User: The target is an ABM domain-containing protein from Hoyosella.

Target sequence: MVVTVLEGIVPIDKWDEFTANYKAVTSAKLPPEMIETYLVHGTTNLSSWRILTYWHSREALEEYRRSVDTPGGILLFRSVGVEPRLTIFDVAGHASNAEQGSMA

Starting nanobody, numbered sequentially along the chain: DVQLVESGGGVVQPGGSLRLSCVASGYTSIFPIVGWYRQAPGKEREKVAHINLMGVKEYADSAKGRFTISRDESKNTVYLQMNSLRPEDTAAYYCRAELTSGKLGYWGQGTLVTVSS

In silico complex, binder last:
């Protein structure tokens, strides 16, 4: 499992548009290579936004990248005039209350 | 100041193919969803296909397996490849660029597709 983090500063007059654009594209079926995605912003710096996407594997992320000209998370930031910065993480551990609750 | 210009319509025999193009101009924003609609004489306009920023494509049941939507970002163009055309596909075809899920957007003026022997 891999996590991609796209980060950008979104001006206040674009927050509603950015949120609406994200919801419009994620309300339908996600690309099959993705597990889930989140749109978040800072609690102190409210203009600092991130798109977090969980991918099944490094291979899944690379397959998605080959299937499109530009990854959708980058295009979402660009739709409001922002060029994001990408950081990629390998998932070293994972836990969930739903899974722990099921097993308990 | 957004303009959507459709092209590629025409007259074709049943079983034939056409490729429609929708070129966006006059605005630099990237649209979350771009798609194709059609309206046959005496019928309501219906969605045919759309593509979103993540590359996810959706098709009406009548289009599945025969039509393919695609996007070329370098040309600000969205295509509809229509194969195995039938007389029932005869309609005016419209491009739409959406800002939010179905509430705001821009329409092209349409391109006519006629499928007849």

Model: Every structure and binding outcome here comes from computation, not experimental measurement.

User: What happens in the first trial, which mutates the nanobody's isoleucine 30 to valine and glutamate 58 to lysine?

Model: The pair is predicted to be very harmful. Ile30 in CDR1 rests against the target's helical Arg78 and Ser79, while Glu58 in CDR2 only grazes target Ala28 and Lys29. Valine shortens the first side chain and lysine reverses the charge of the second, but the variant has no reliable pose to show which matters. The starting design remains the parent sequence.

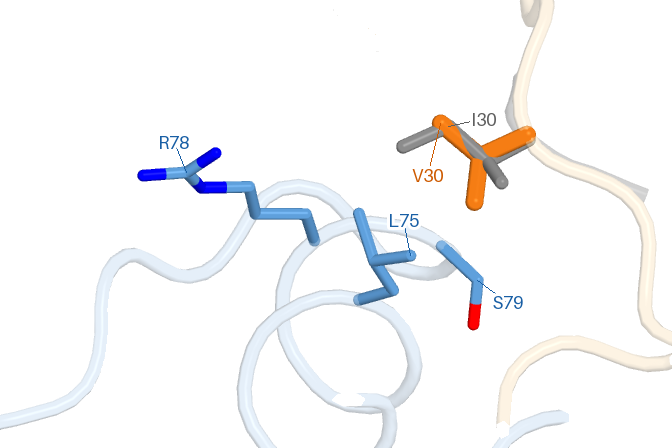
Isoleucine 30 to valine near Leu75, Arg78 and Ser79, with the old side chain gray, the new one orange and target residues blue. In every panel, a dashed line is a polar contact in that particular model; the text counts only contacts that most of the models share.

User: What about asparagine 52 to isoleucine with glutamate 58 to isoleucine?

Model: This variant is predicted to bind far worse, and its placement is uncertain. Asn52 in CDR2 touches target Val25 and hydrogen-bonds to its backbone. An isoleucine side chain cannot make that bond, a plausible cost, though the Glu58 mutation may also contribute.

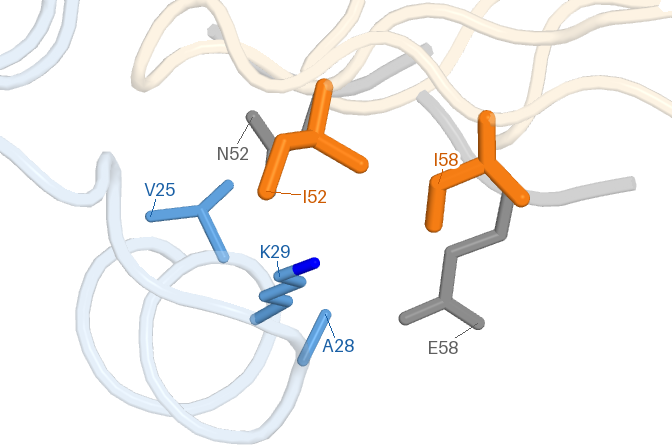
Asparagine 52 to isoleucine and glutamate 58 to isoleucine, beside target Val25, Ala28 and Lys29.

User: And serine 29 to valine with leucine 53 to phenylalanine?

Model: Together they are predicted to be strongly deleterious, with no dependable pose. Ser29 in CDR1 has no lasting contact, whereas Leu53 in CDR2 sits on a hydrophobic patch formed by the target's helical Val25, Leu75 and Leu76. An aromatic ring may be too bulky there.

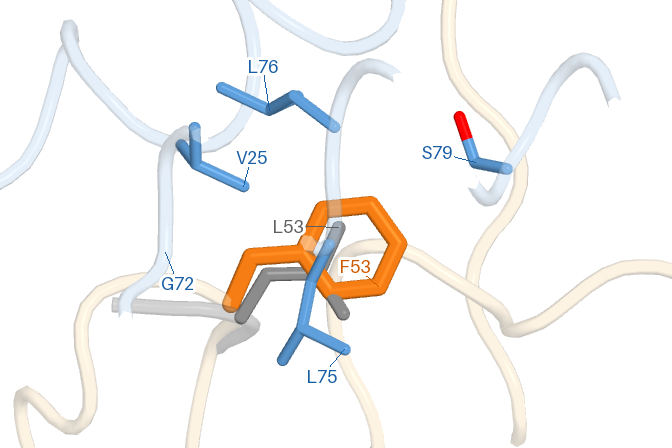
Leucine 53 to phenylalanine among target Val25, Gly72, Leu75, Leu76 and Ser79.

User: The next trial combines serine 29 to threonine, leucine 53 to isoleucine, threonine 100 to arginine and serine 101 to glycine. How does it fare?

Model: The set is predicted to be helpful, and it becomes the parent sequence. Ile53 keeps the whole hydrophobic patch. In CDR3, Thr100 lay against target Ala20; Arg100 instead reaches Glu17, a suitable opposite charge, and its backbone hydrogen-bonds to Asn21. Gly101 now skims that same helix, and framework Glu73 gains contact with target Asp69. Thr29 makes no steady contact. No single mutation can take the credit.

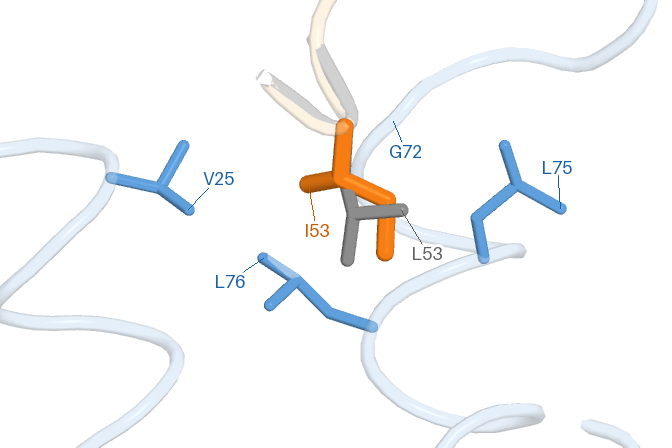
Leucine 53 to isoleucine against target Val25, Gly72, Leu75 and Leu76.

User: From there, what do arginine 100 to lysine and glycine 101 to tyrosine do?

Model: They are predicted to be very harmful. Lys100 keeps the charge but loses the Glu17 contact and the bond to Asn21. Tyr101 leans on target Lys23 and Ala24. Elsewhere, the nanobody's Ile30 leaves Arg78 and Ser79, and its Met54 trades target Thr26 for Gly72, suggesting that the whole nanobody shifts.

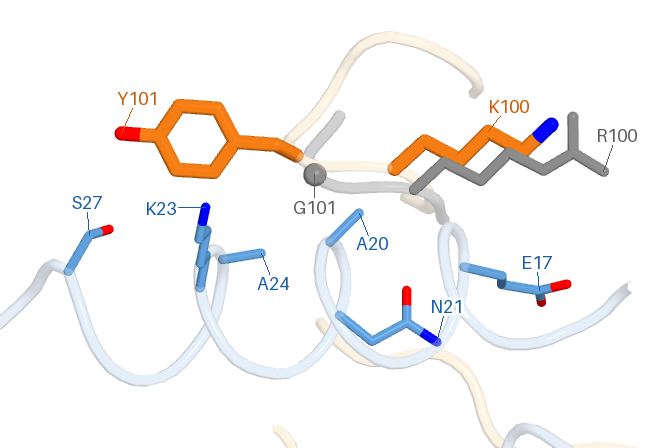
Arginine 100 to lysine and glycine 101 to tyrosine, near target Glu17, Ala20, Asn21, Lys23 and Ala24.

User: How about methionine 54 to leucine with glycine 101 to asparagine?

Model: The result is predicted to bind worse than the parent sequence. Met54 in CDR2 nestles among target Val25, Thr26, Pro31 and Met34. Leucine keeps Val25, Pro31 and a backbone hydrogen bond to Tyr64, exchanging the other two for Gly72. Asn101 meets target Ala24, and Arg100 loses its bond to Asn21. Either mutation could be responsible.

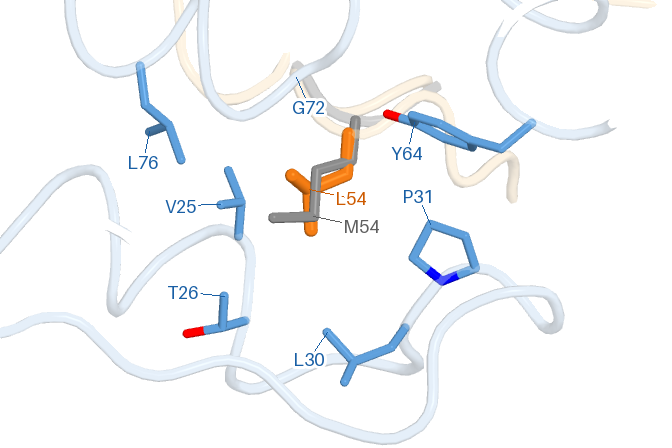
Methionine 54 to leucine amid target Val25, Thr26, Pro31, Tyr64 and Gly72.

User: What comes of isoleucine 30 to glycine, proline 32 to leucine, valine 56 to alanine and leucine 99 to tryptophan?

Model: This combination is predicted to be deleterious. Gly30 gives up Arg78 and Ser79. Val56 in CDR2 covers the target loop of Lys29, Leu30 and Pro31, which alanine hardly reaches. In CDR1, Leu32 adds target Val25 to proline's Asn21 contact. Trp99 in CDR3 loses leucine's faint touch on Asn21, and Arg100's bond to that residue goes too. Trimming two hydrophobic side chains probably outweighs any gain.

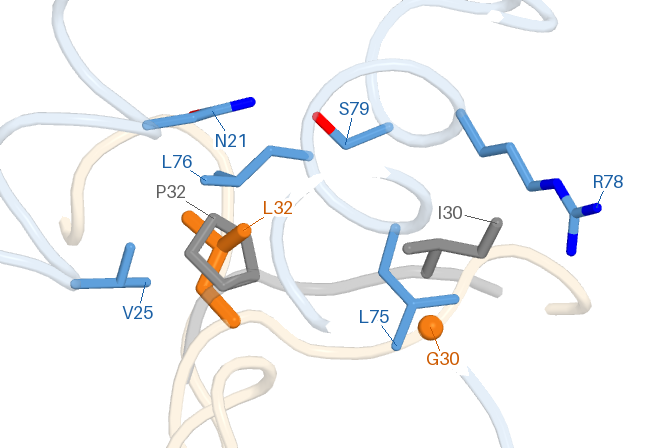
Proline 32 to leucine and isoleucine 30 to glycine, with target Asn21, Val25, Arg78 and Ser79.

User: And isoleucine 30 to glutamine, methionine 54 to phenylalanine, valine 56 to leucine and glycine 101 to valine?

Model: That design is predicted to bind much worse, and no convincing complex emerges. It puts a polar group where Ile30 meets the target helix and adds bulk at the other three contact sites, so the cause cannot be singled out.

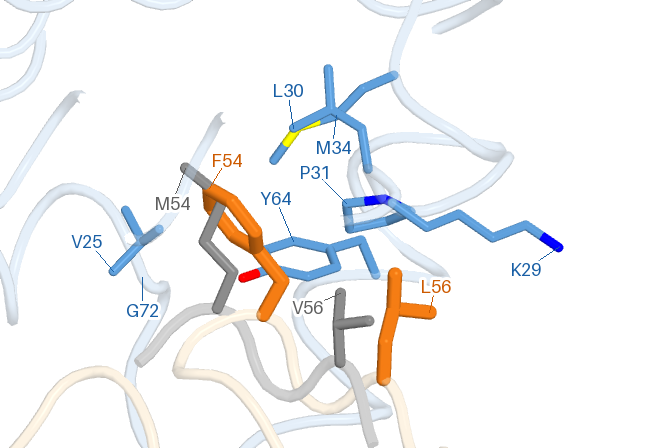
Methionine 54 to phenylalanine and valine 56 to leucine, near target Val25, Lys29, Leu30, Pro31 and Met34.

User: What about isoleucine 53 to alanine with glycine 101 to arginine?

Model: These are predicted to be severely harmful. Ala53 still touches Val25 and Leu75 but falls short of Leu76, probably underfilling the patch, and Arg101 merely brushes Ala24. Met54 again swaps Thr26 for Gly72, and two hydrogen bonds disappear: Glu73 to target Thr70, and Arg100 to target Asn21.

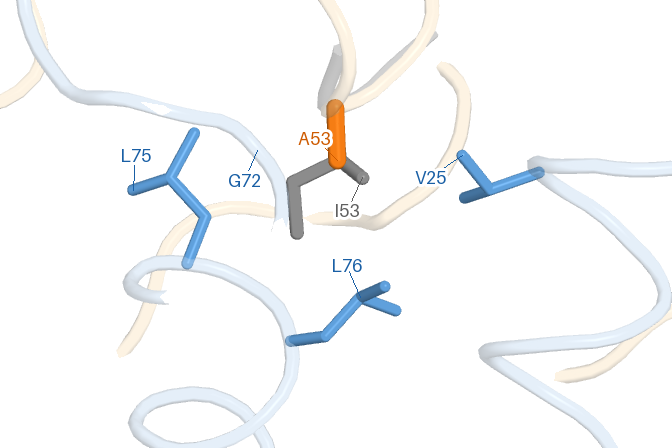
Isoleucine 53 to alanine facing target Val25, Gly72, Leu75 and Leu76.

User: Next come proline 32 to glutamate, isoleucine 53 to serine, leucine 99 to phenylalanine and arginine 100 to glutamate. What is the outcome?

Model: The group is predicted to be highly deleterious, leaving the binding pose unresolved. Serine is small and polar for the hydrophobic patch, and Glu100 could repel the target Glu17 that arginine contacted. The mutations at 32 and 99, both beside target Asn21, may add to the loss.

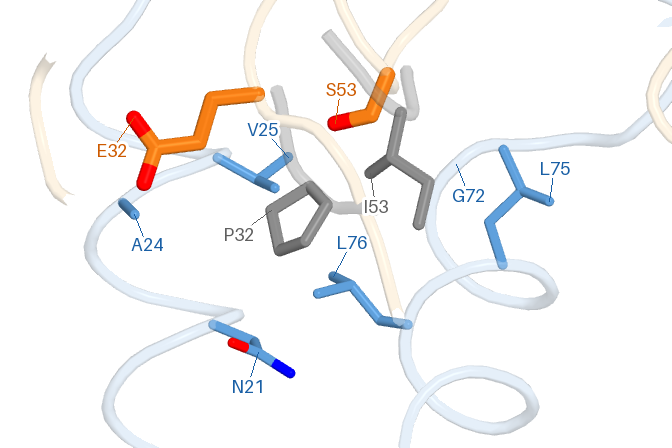
Isoleucine 53 to serine and proline 32 to glutamate, by target Asn21, Val25, Leu75 and Leu76.

User: How do threonine 28 to serine, isoleucine 53 to valine, glycine 55 to alanine and glycine 101 to leucine compare?

Model: They are predicted to be harmful, though the contacts explain little. Val53 retains all three hydrophobic partners, position 28 in CDR1 still has no steady partner, and position 55 in CDR2 still just skirts target Val68. Leu101 grazes only Ala20, and Met54 loses target Thr26.

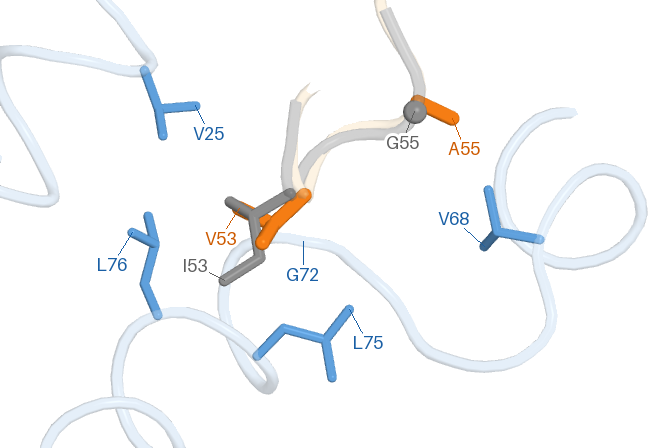
Isoleucine 53 to valine and glycine 55 to alanine, near target Val25, Val68, Leu75 and Leu76.

User: And isoleucine 30 to glutamine with glycine 101 to serine?

Model: This one is predicted to bind far worse, without a trustworthy pose. Serine 101 was present in the starting design, which does have a pose, so suspicion falls more on glutamine replacing Ile30's nonpolar contact with Arg78 and Ser79. Undoing the glycine may cost something too.

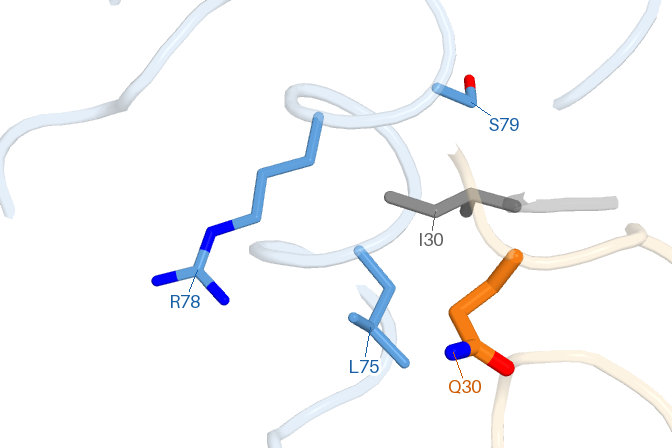
Isoleucine 30 to glutamine beside target Leu75, Arg78 and Ser79.

User: What does proline 32 to leucine do together with methionine 54 to leucine?

Model: The pairing is predicted to be beneficial and is carried forward as the new parent sequence. Leu32 keeps Asn21 and extends to Val25. Leu54 drops Thr26 and Met34 but contacts Val25, Pro31 and Gly72, preserving the backbone bond to Tyr64. Three aliphatic nanobody side chains, at 32, 53 and 54, now gather around target Val25, which may offset Arg100 losing its Asn21 bond. Both mutations appeared earlier in losing variants, a reminder that a combination's result is no verdict on each member.

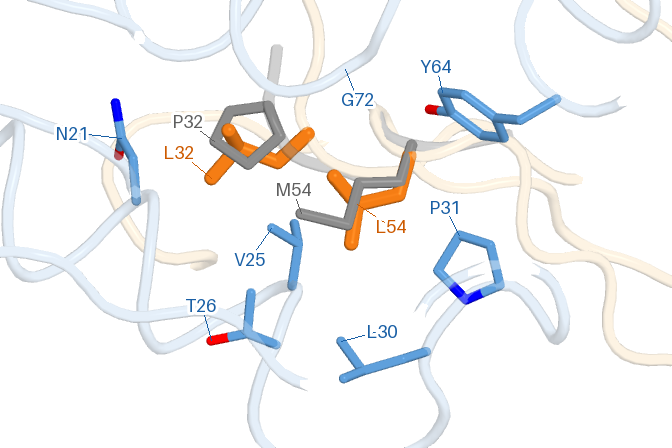
Methionine 54 to leucine and proline 32 to leucine, around target Asn21, Val25, Pro31, Tyr64 and Gly72.

User: What follows from phenylalanine 31 to proline, leucine 54 to phenylalanine, valine 56 to alanine and arginine 100 to threonine?

Model: Binding is predicted to be worse. Phe54 touches more of the target, adding Thr26, Leu30, Met34 and Leu76, but Ala56 slackens on the loop. Ile30 loses Arg78 and Ser79, only the latter being picked up by the nanobody's Thr29, and Glu73 loses Leu75. Position 31 in CDR1 has no steady contact either way, and position 100 only faint ones. A fuller pocket here seems not to repay the losses around it.

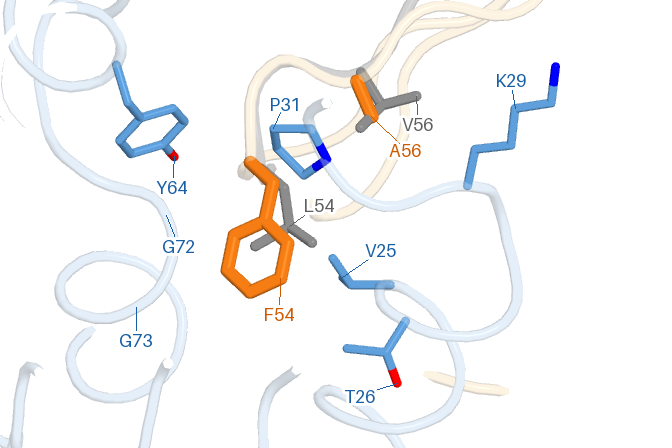
Leucine 54 to phenylalanine and valine 56 to alanine, with target Val25, Thr26, Lys29, Pro31 and Tyr64.

User: How about isoleucine 30 to asparagine, leucine 32 to methionine, isoleucine 53 to threonine and leucine 54 to histidine?

Model: These mutations are predicted to be very harmful, and the model cannot place the variant with confidence. Three hydrophobic contact residues turn polar, and all three side chains gathered around target Val25 change. Weaker nonpolar packing is the likely explanation.

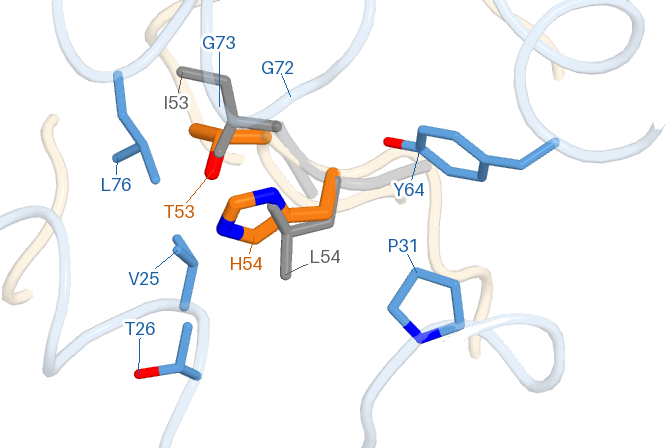
Leucine 54 to histidine and isoleucine 53 to threonine, laid onto the parent sequence's pose near target Val25, Pro31, Tyr64 and Leu76.

User: And valine 56 to serine with leucine 99 to tyrosine?

Model: The two are predicted to be neutral, so the parent sequence stays. Ser56 replaces valine's packing on the loop with a hydrogen bond to the backbone of target Lys29, apparently an even trade. Position 99 has no steady contact before or after. Glu73 gains a bond to the Thr70 backbone while losing Leu75.

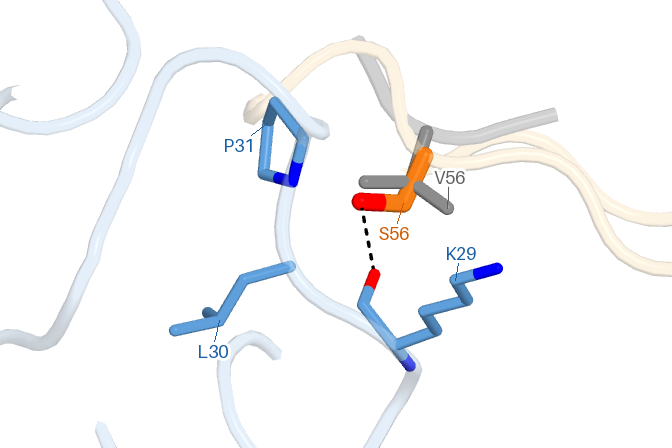
Valine 56 to serine alongside target Lys29, Leu30 and Pro31.

User: What about isoleucine 30 to leucine with glycine 101 to tyrosine?

Model: This variant is predicted to bind worse. Leu30 holds Arg78 but loses Ser79. Tyr101 keeps the backbone bond to Asn21 that Gly101 makes in the current parent sequence, and adds Ala20 and Ala24. Isoleucine's shape may matter, or the ring may sit awkwardly against the helix.

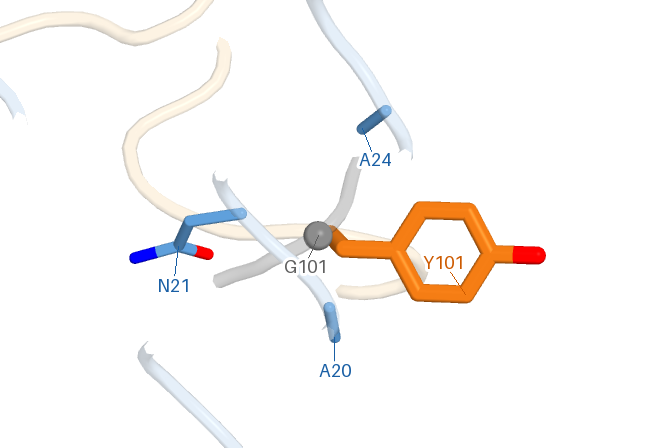
Glycine 101 to tyrosine next to target Ala20, Asn21 and Ala24.

User: Which design is best overall, and what does this target want from a binder?

Model: The best carries serine 29 to threonine, proline 32 to leucine, leucine 53 to isoleucine, methionine 54 to leucine, threonine 100 to arginine and serine 101 to glycine. It is predicted to bind far better than the starting design, with moderate confidence in its interface.

Final sequence: DVQLVESGGGVVQPGGSLRLSCVASGYTTIFLIVGWYRQAPGKEREKVAHINILGVKEYADSAKGRFTISRDESKNTVYLQMNSLRPEDTAAYYCRAELRGGKLGYWGQGTLVTVSS

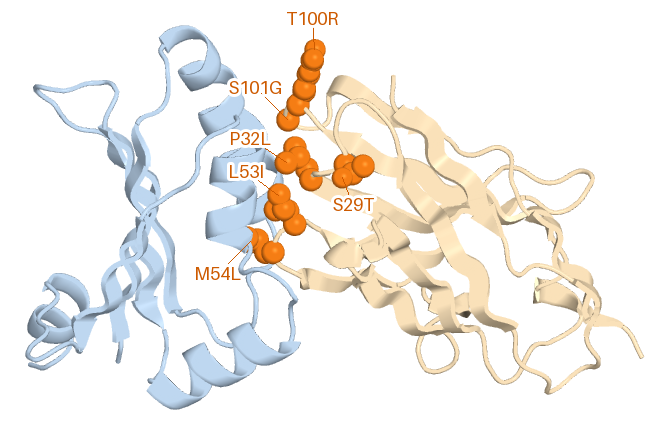
The whole final complex, with the target pale blue, the nanobody pale orange and side chains that differ from the start as orange spheres.

The predictions favor medium-sized aliphatic side chains around target Val25: Leu32 reaching from Asn21, Ile53 against Leu75 and Leu76, and Leu54 against Pro31 and Gly72, its backbone bonded to Tyr64. They also favor Ile30 against Arg78 and Ser79, and glycine at 101, whose backbone bonds to Asn21. Arg100 is retained, though its final contacts are faint.

On the target's Lys29 loop, nanobody position 56 appears to accept either valine's packing or serine's hydrogen bond. Framework Glu73 hydrogen-bonds to target Asp69 and Thr70, while the nanobody's Asp72 lies near the like-charged Asp69, an untested possible liability.

Since every trial combines mutations, the cautions are inferences. The predictions disfavor replacing Ile30 or Gly101, putting small, polar or aromatic residues at 53, placing rings at 54, cutting 56 back to alanine, and mutating Asn52 or Glu58.